Client: The binder covers a strip of strands and loops on a fibronectin type-III domain-containing protein from Acidobacteriota.

The target is: MDELTPKQCEAIAQNHAIELRFTKPAGLTLEVWRREGDTTGWELIAATTRQRYVDRPTKPGQYYEYRTRAKKGEAVSDFSPSTVVYGK

The starting antibody Fv is: VH: DVQLQESGPSLVKPSQTLSLTCSVTGDSIETFAGSWIRKFPGNRLEYMGYVDYDGKTFYNPSLKSRISITRDTSKNQYYLDLNSVTTEDTATYYCANEDLQYWGQGTLVTVSA VL: DIVLTQSPATLSVTPGNSVSLSCRASQSVDSYLHWYQQKSHESPRLLIKFASQRVSGIPSRFSGSGSGTDFTLSINSVETEDFGMYFCQQHYTDLYTFGGGTKLEIK

Modelled complex:
């Protein structure tokens, strides 16, 4: 169970976008969850087998926080540690 | 401000290759995958495939070896080649990003003798 | 291929009334089901992603629900700009598939 939990993703602010980079086993689907403030609810924004995902558009100066979890069939991992990044 | 725009011929003869270009402005294609989708007469949508930012491709098995999707990052363009077309390939062709959130306007391609 | 079956094929409605559009998948797609609107002479517009999450800029009268195989797009108090085609699309596999569409038209 803990082996499936993804590592904290890397988040890199780009012009009106946030590039996320993942470290994960090949073929594993990651759900990407986001919130736009530390008091807002989490939203599923992507599901991907790739090592990168770009969240766009994003607003300059806006608080973004991302976390991921792995899916394998019906099984889901715990969420990764979250990553805070401000839009650029 | 990401925008996608399809271009290419509107009429192609049977047995020829249909070739389309998707031009992207407002962002670099180094950060997302490019997809092609077509809409047949009668409103049926068919996903054709993608090329991702690592150059890896996925193609709809129904198109088998007839399809090629490529890109040129220096021109910020994606390309669709569909070989050996028939009248059944008449459709409106769209390019889009991998999440299908950003779509081009679409271009109608008619395959006719 | 995962087949998505939309019903009804055509839905006639008087503006102001509420409607529900159905999408049924041939196998589970979890929540990886998205809804698009396509008006005449326009490209498809993403309305709802992951079954229930309204895309930024989409009016709150649109909502989605369901998981697994049965999904619903609801439009509360249909407005005249809502008429057009609606498609569901699954992202559970790399071979994305679309439903056959529901035409929403004025009664």

What is that surface like?

Consultant: The heavy chain faces R50, R52 and R56. The light chain covers the strand from L44 to A47, with E31, E43 and K71 nearby. H: and L: mark antibody residues, numbered sequentially along each chain; unprefixed residues are the target's. Structures are modelled, and every effect on binding comes from calculation, not experiment. Each mutant is compared with the template, the best design so far.

Client: What about Y to R at position H:50 and Y to G at L:32?

Consultant: H:Y50, in CDR-H2, packs and hydrogen-bonds with R50; L:Y32, in CDR-L1, bonds to E31 and lies against A47. Computed binding goes down. Arginine puts like charges together and glycine loses contact, so either could be responsible.

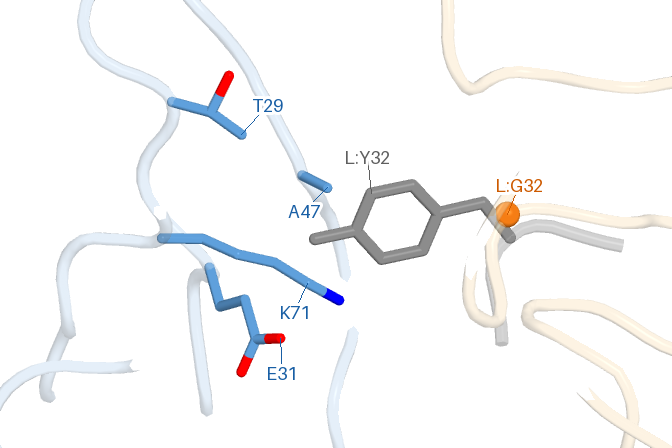
Y to G at L:32 near E31 and A47, with the old side chain gray, the new orange and target residues blue. The close-ups each come from a single predicted structure, whose polar contacts are dashed; some don't hold up in repeat predictions, and the text doesn't count them.

Client: And S to R at L:28 with Y to E at L:92, in CDR-L3?

Consultant: Neither original has a lasting contact. Computed binding holds level, despite new salt bridges from L:R28 to E74 and L:E92 to K71. Exposed charge pairs may barely repay the cost of shedding water.

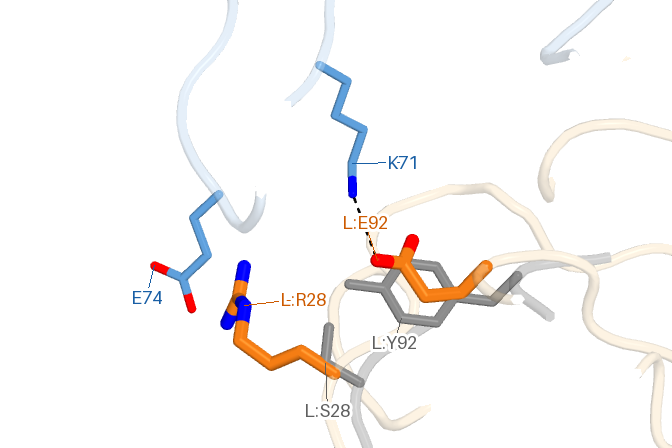
Y to E at L:92 and S to R at L:28, with K71 and E74.

Client: Suppose we combine D to W at H:27, S to V at L:28 and K to N at L:49?

Consultant: H:D27, in CDR-H1, pairs with R56, framework L:K49 pairs with E43, and L:S28 is free. Little change is predicted. Tryptophan rests on V54 and R56, perhaps offsetting the lost salt bridges; asparagine grazes I45, and valine stays free.

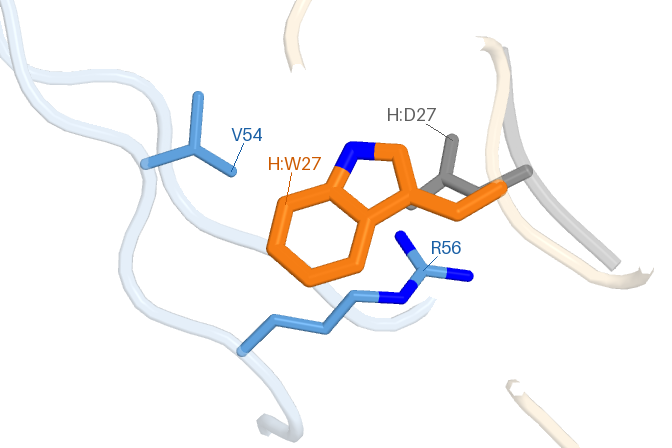
D to W at H:27, with V54 and R56.

Client: How about E to M at H:30 and D to N at L:30?

Consultant: H:E30 brushes R52, while L:D30 bridges to K71. Computed binding is about the same. Neither replacement holds a contact and the L:K49 bridge to E43 disappears, suggesting these pairings contribute little.

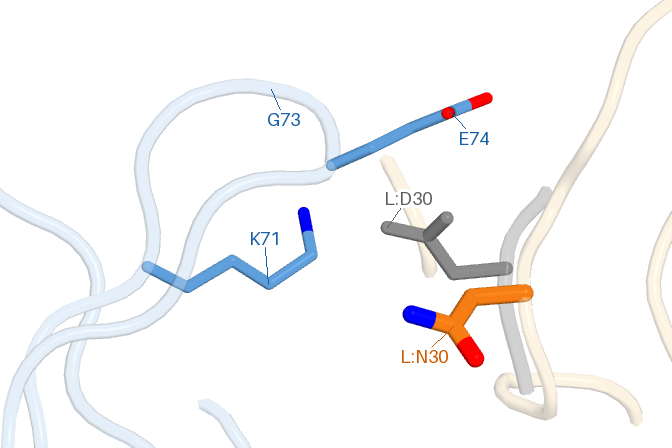
D to N at L:30, with K71, G73 and E74.

Client: What does T to L at H:31 do?

Consultant: This CDR-H1 threonine hydrogen-bonds to R56. The substitution is predicted to strengthen binding, and becomes the template. Leucine nestles against Q14, E19 and V54 while its backbone bonds to R56, and H:Y53 gains packing and a hydrogen bond at V54. The larger nonpolar side chain probably buries surface that threonine leaves open.

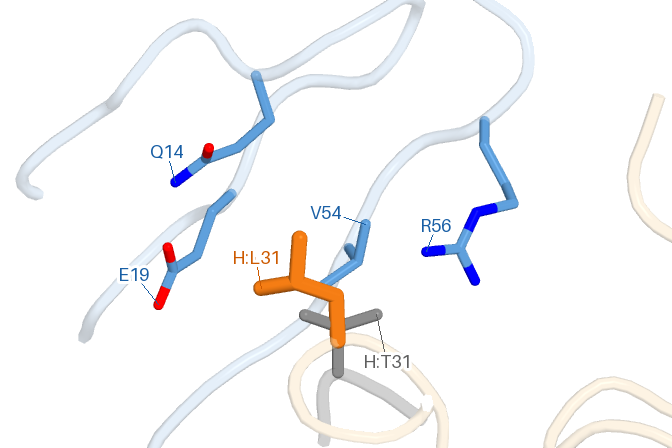
T to L at H:31, with Q14, E19, V54 and R56.

Client: And K to N at H:56?

Consultant: This CDR-H2 lysine has no stable contact. Computed binding hardly moves. Asparagine also stays clear of the target, which likely explains it.

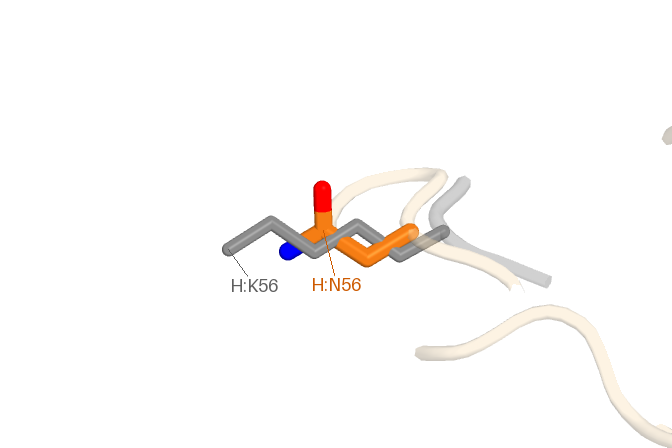
K to N at H:56, with no target residue close enough to draw.

Client: What about D to F at H:52, D to W at H:99 and D to E at L:30?

Consultant: H:D52 skims R50, H:D99 in CDR-H3 packs and bonds with Y53, and L:D30 pairs with K71. Computed binding goes down sharply. The new rings touch R50 and Y53, and glutamate retains K71, but H:99 loses its hydrogen bond and H:D54 its bridge to R52. Added bulk may displace neighbouring polar contacts.

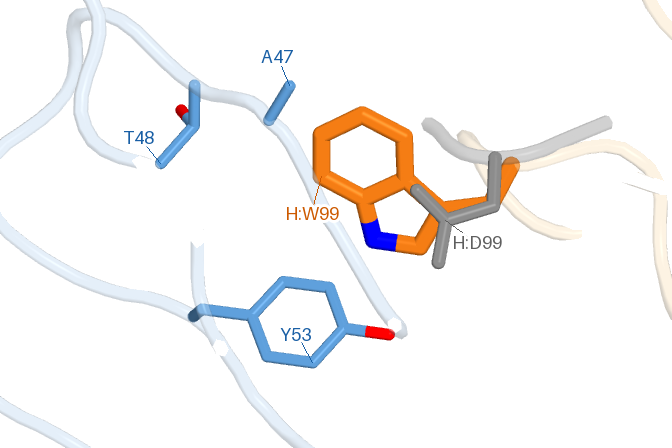
D to W at H:99, with A47, T48 and Y53.

Client: How does S to K at L:31 fare?

Consultant: Serine only grazes L44. Predicted binding is essentially unchanged. Lysine finds no partner, and a new bond from L:S28 to E74 apparently adds little.

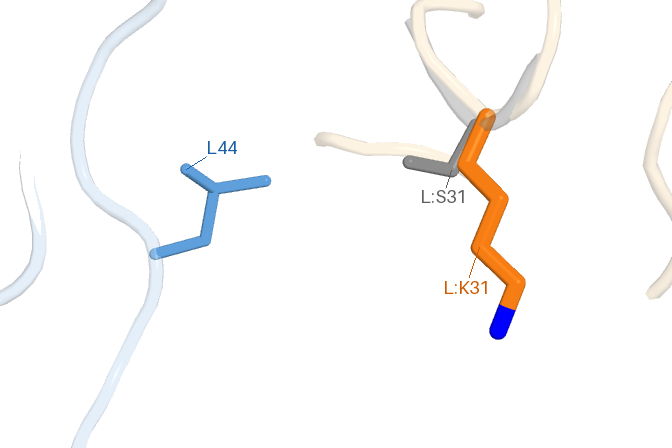
S to K at L:31, with L44.

Client: And F to L at L:50 with Y to F at L:92?

Consultant: L:F50, in CDR-L2, covers L44 through A47; L:Y92 brushes G73. The pair is predicted to weaken binding. Leucine misses A47, L:F92 makes no contact, and L:H91 loses its bond to the A47 backbone. A broad ring may suit that strand better.

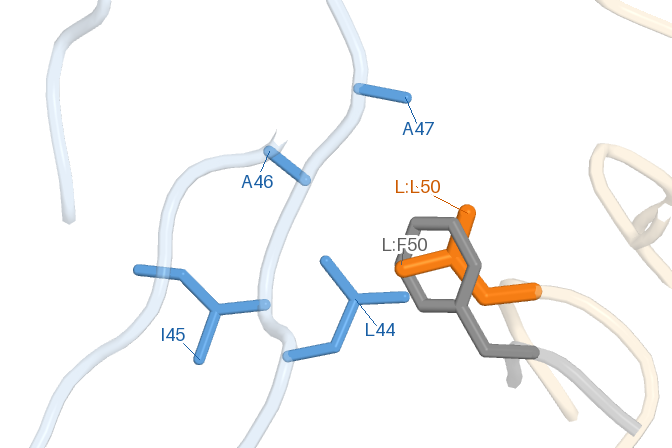
F to L at L:50, with L44, I45, A46 and A47.

Client: What happens with A to E at H:33, H to Q at L:91 and Y to E at L:92?

Consultant: H:A33, in CDR-H1, is free, L:H91 bonds to the A47 backbone, and L:Y92 skims G73. Computed binding goes up, and all three enter the template. H:E33 and the existing L:D94 bridge to R50, glutamine preserves the A47 bond, and L:E92 pairs with K71. Surrounding R50 with acids plausibly helps, though no substitution is isolated.

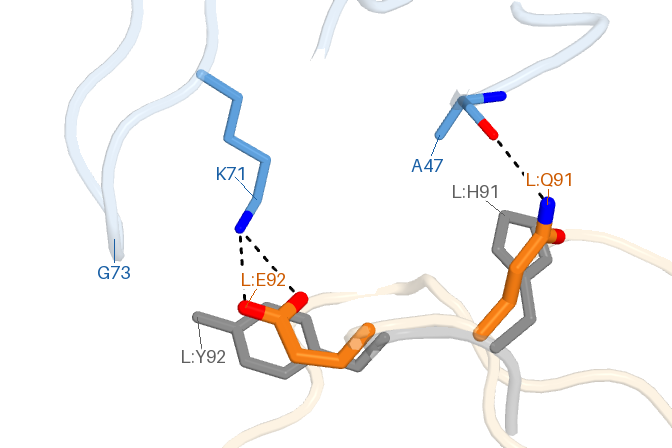
H to Q at L:91 and Y to E at L:92, with A47, K71 and G73.

Client: How about Y to E at H:50 and Y to K at H:53?

Consultant: H:Y50 rests on R50; H:Y53, also in CDR-H2, packs along R52, Y53 and V54 with hydrogen bonds. The mutant is predicted to weaken binding greatly. Glutamate bridges to R50, but lysine touches only R52, and the H:D54 bridge breaks. A charge pair seemingly cannot replace that aromatic packing.

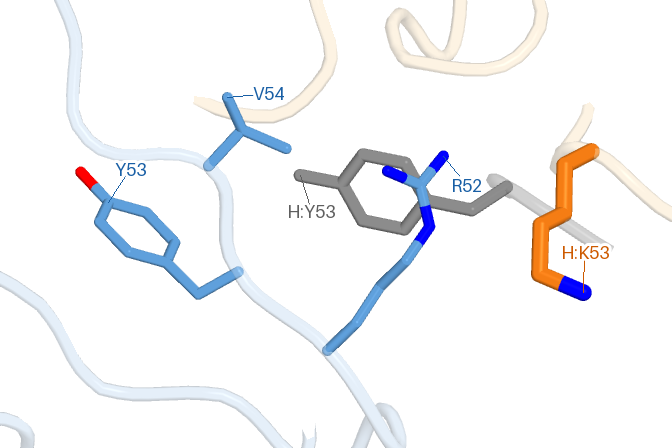
Y to K at H:53, with R52, Y53 and V54.

Client: And Y to N at H:50 with Y to H at L:32?

Consultant: H:Y50 lies on R50, and L:Y32 now packs with E31, A47 and K71, bonding to E31. Computed binding goes down steeply. Asparagine hydrogen-bonds to R50, histidine retains only K71, and L:D94 loses its bridge. Both smaller residues probably cover too little surface.

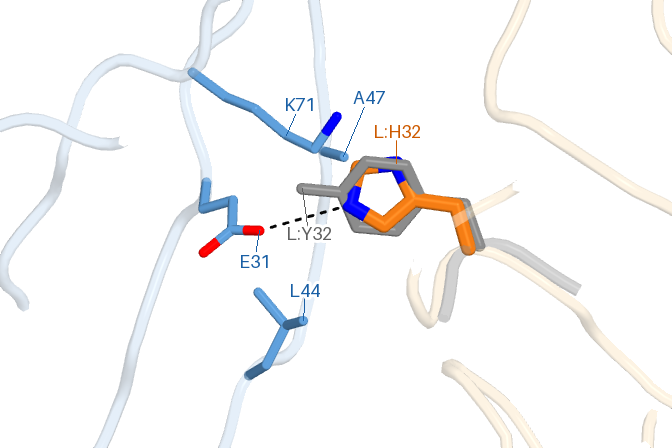
Y to H at L:32, with E31, L44, A47 and K71.

Client: What about F to I at H:32?

Consultant: This CDR-H1 ring leans on R56. Computed binding goes down. Isoleucine still touches R56, but H:L31 loses E19 and H:Y53 shifts toward R50. The flat ring may both suit arginine and position its neighbours.

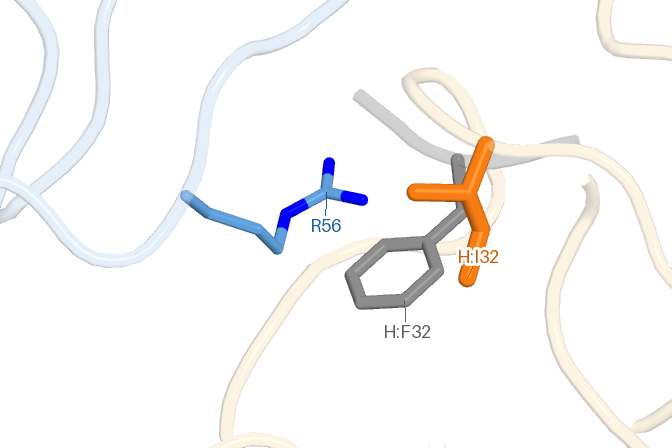
F to I at H:32, with R56.

Client: Suppose we take Y to K at H:102 and D to I at L:30?

Consultant: H:Y102, in CDR-H3, packs against R56; L:D30 bridges to K71 but sits near the like-charged E74. This is predicted to weaken binding considerably. Isoleucine touches K71 and G73, lysine loses contact, and H:L31 loses much of its hold. Repulsion between lysine and R56 could contribute.

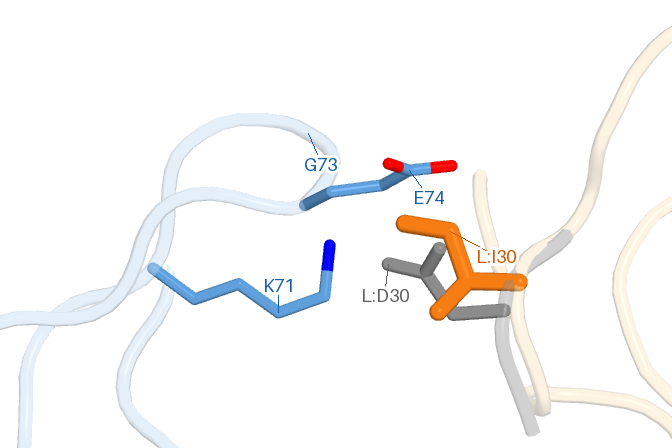
D to I at L:30, with K71, G73 and E74.

Client: And D to S at H:54?

Consultant: This CDR-H2 aspartate pairs with R52. With serine, computed binding goes down. It makes no contact, and H:Y53 slips off Y53 and V54, so the salt bridge likely steadies the loop.

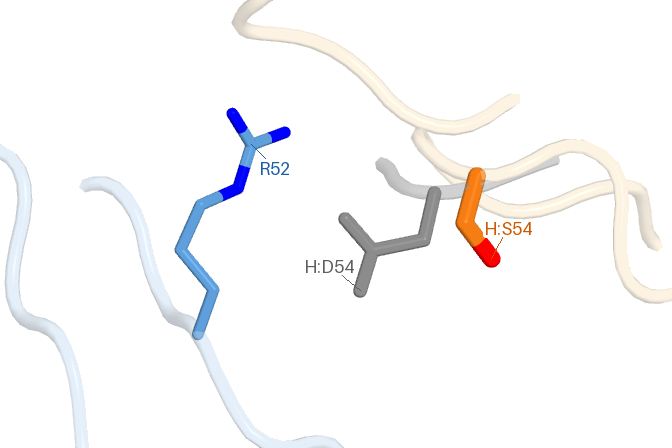
D to S at H:54, with R52.

Client: How about L to F at H:31, Y to E at H:102 and Q to K at L:91?

Consultant: H:L31 touches Q14, E19, V54 and R56, H:Y102 rests on R56, and L:Q91 bonds to A47. Together they are predicted to weaken binding. Glutamate bridges to R56, but phenylalanine only grazes the target and lysine approaches R50. Poor fit and repulsion may outweigh the new bridge.

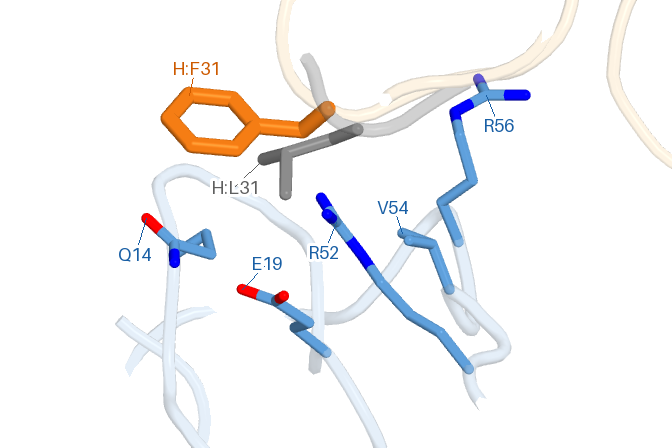
L to F at H:31, with Q14, E19, R52, V54 and R56.

Client: And S to R at L:28 with D to S at L:30?

Consultant: L:S28 brushes E74, while L:D30 pairs with K71 close to E74. Computed binding goes up, and both are kept. Arginine packs and bridges with E74; serine bonds to K71 and the G73 backbone. Arginine brought no gain earlier alongside L:E92, with L:D30 present, so removing that acid may let it pay off.

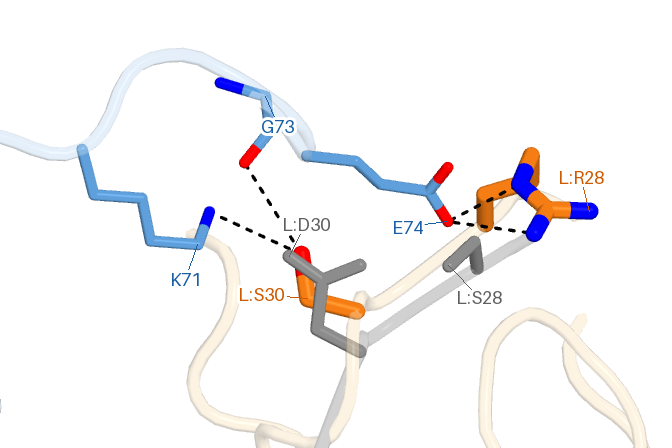
D to S at L:30 and S to R at L:28, with K71, G73 and E74.

Client: Which design is best overall?

Consultant: That mutant, carrying H:L31, H:E33, L:R28, L:S30, L:Q91 and L:E92. Its interface is confidently modelled, and computed binding is far above the start.

Its sequence is: VH: DVQLQESGPSLVKPSQTLSLTCSVTGDSIELFEGSWIRKFPGNRLEYMGYVDYDGKTFYNPSLKSRISITRDTSKNQYYLDLNSVTTEDTATYYCANEDLQYWGQGTLVTVSA VL: DIVLTQSPATLSVTPGNSVSLSCRASQRVSSYLHWYQQKSHESPRLLIKFASQRVSGIPSRFSGSGSGTDFTLSINSVETEDFGMYFCQQQETDLYTFGGGTKLEIK

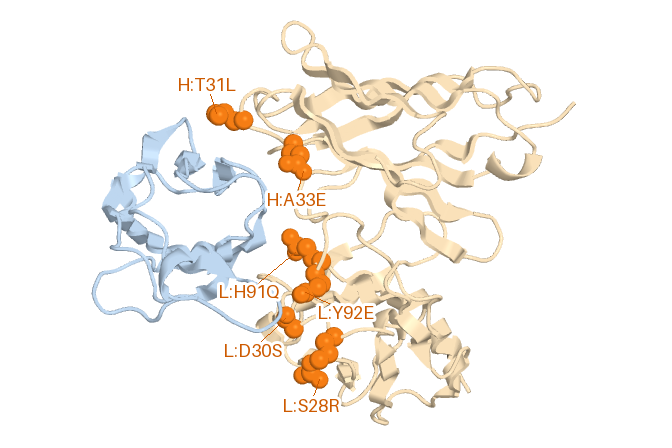
The final complex, target pale blue and binder pale orange, with side chains that differ from the start as orange spheres.

Client: So what does this target want?

Consultant: The predictions favor leucine at H:31 against V54, phenylalanine at H:32 against R56, and aspartate at H:54 for R52, each supported by a single substitution. Combined substitutions suggest keeping rings at H:50, H:53, L:32 and L:50, acids at H:33 and L:92 for R50 and K71, and a hydrogen-bond donor at L:91 for A47. Near E74, they favor arginine at L:28 with serine at L:30. They argue against positive charges facing the target's arginines, bulky rings at H:52 and H:99 together, and trading aromatic packing for salt bridges.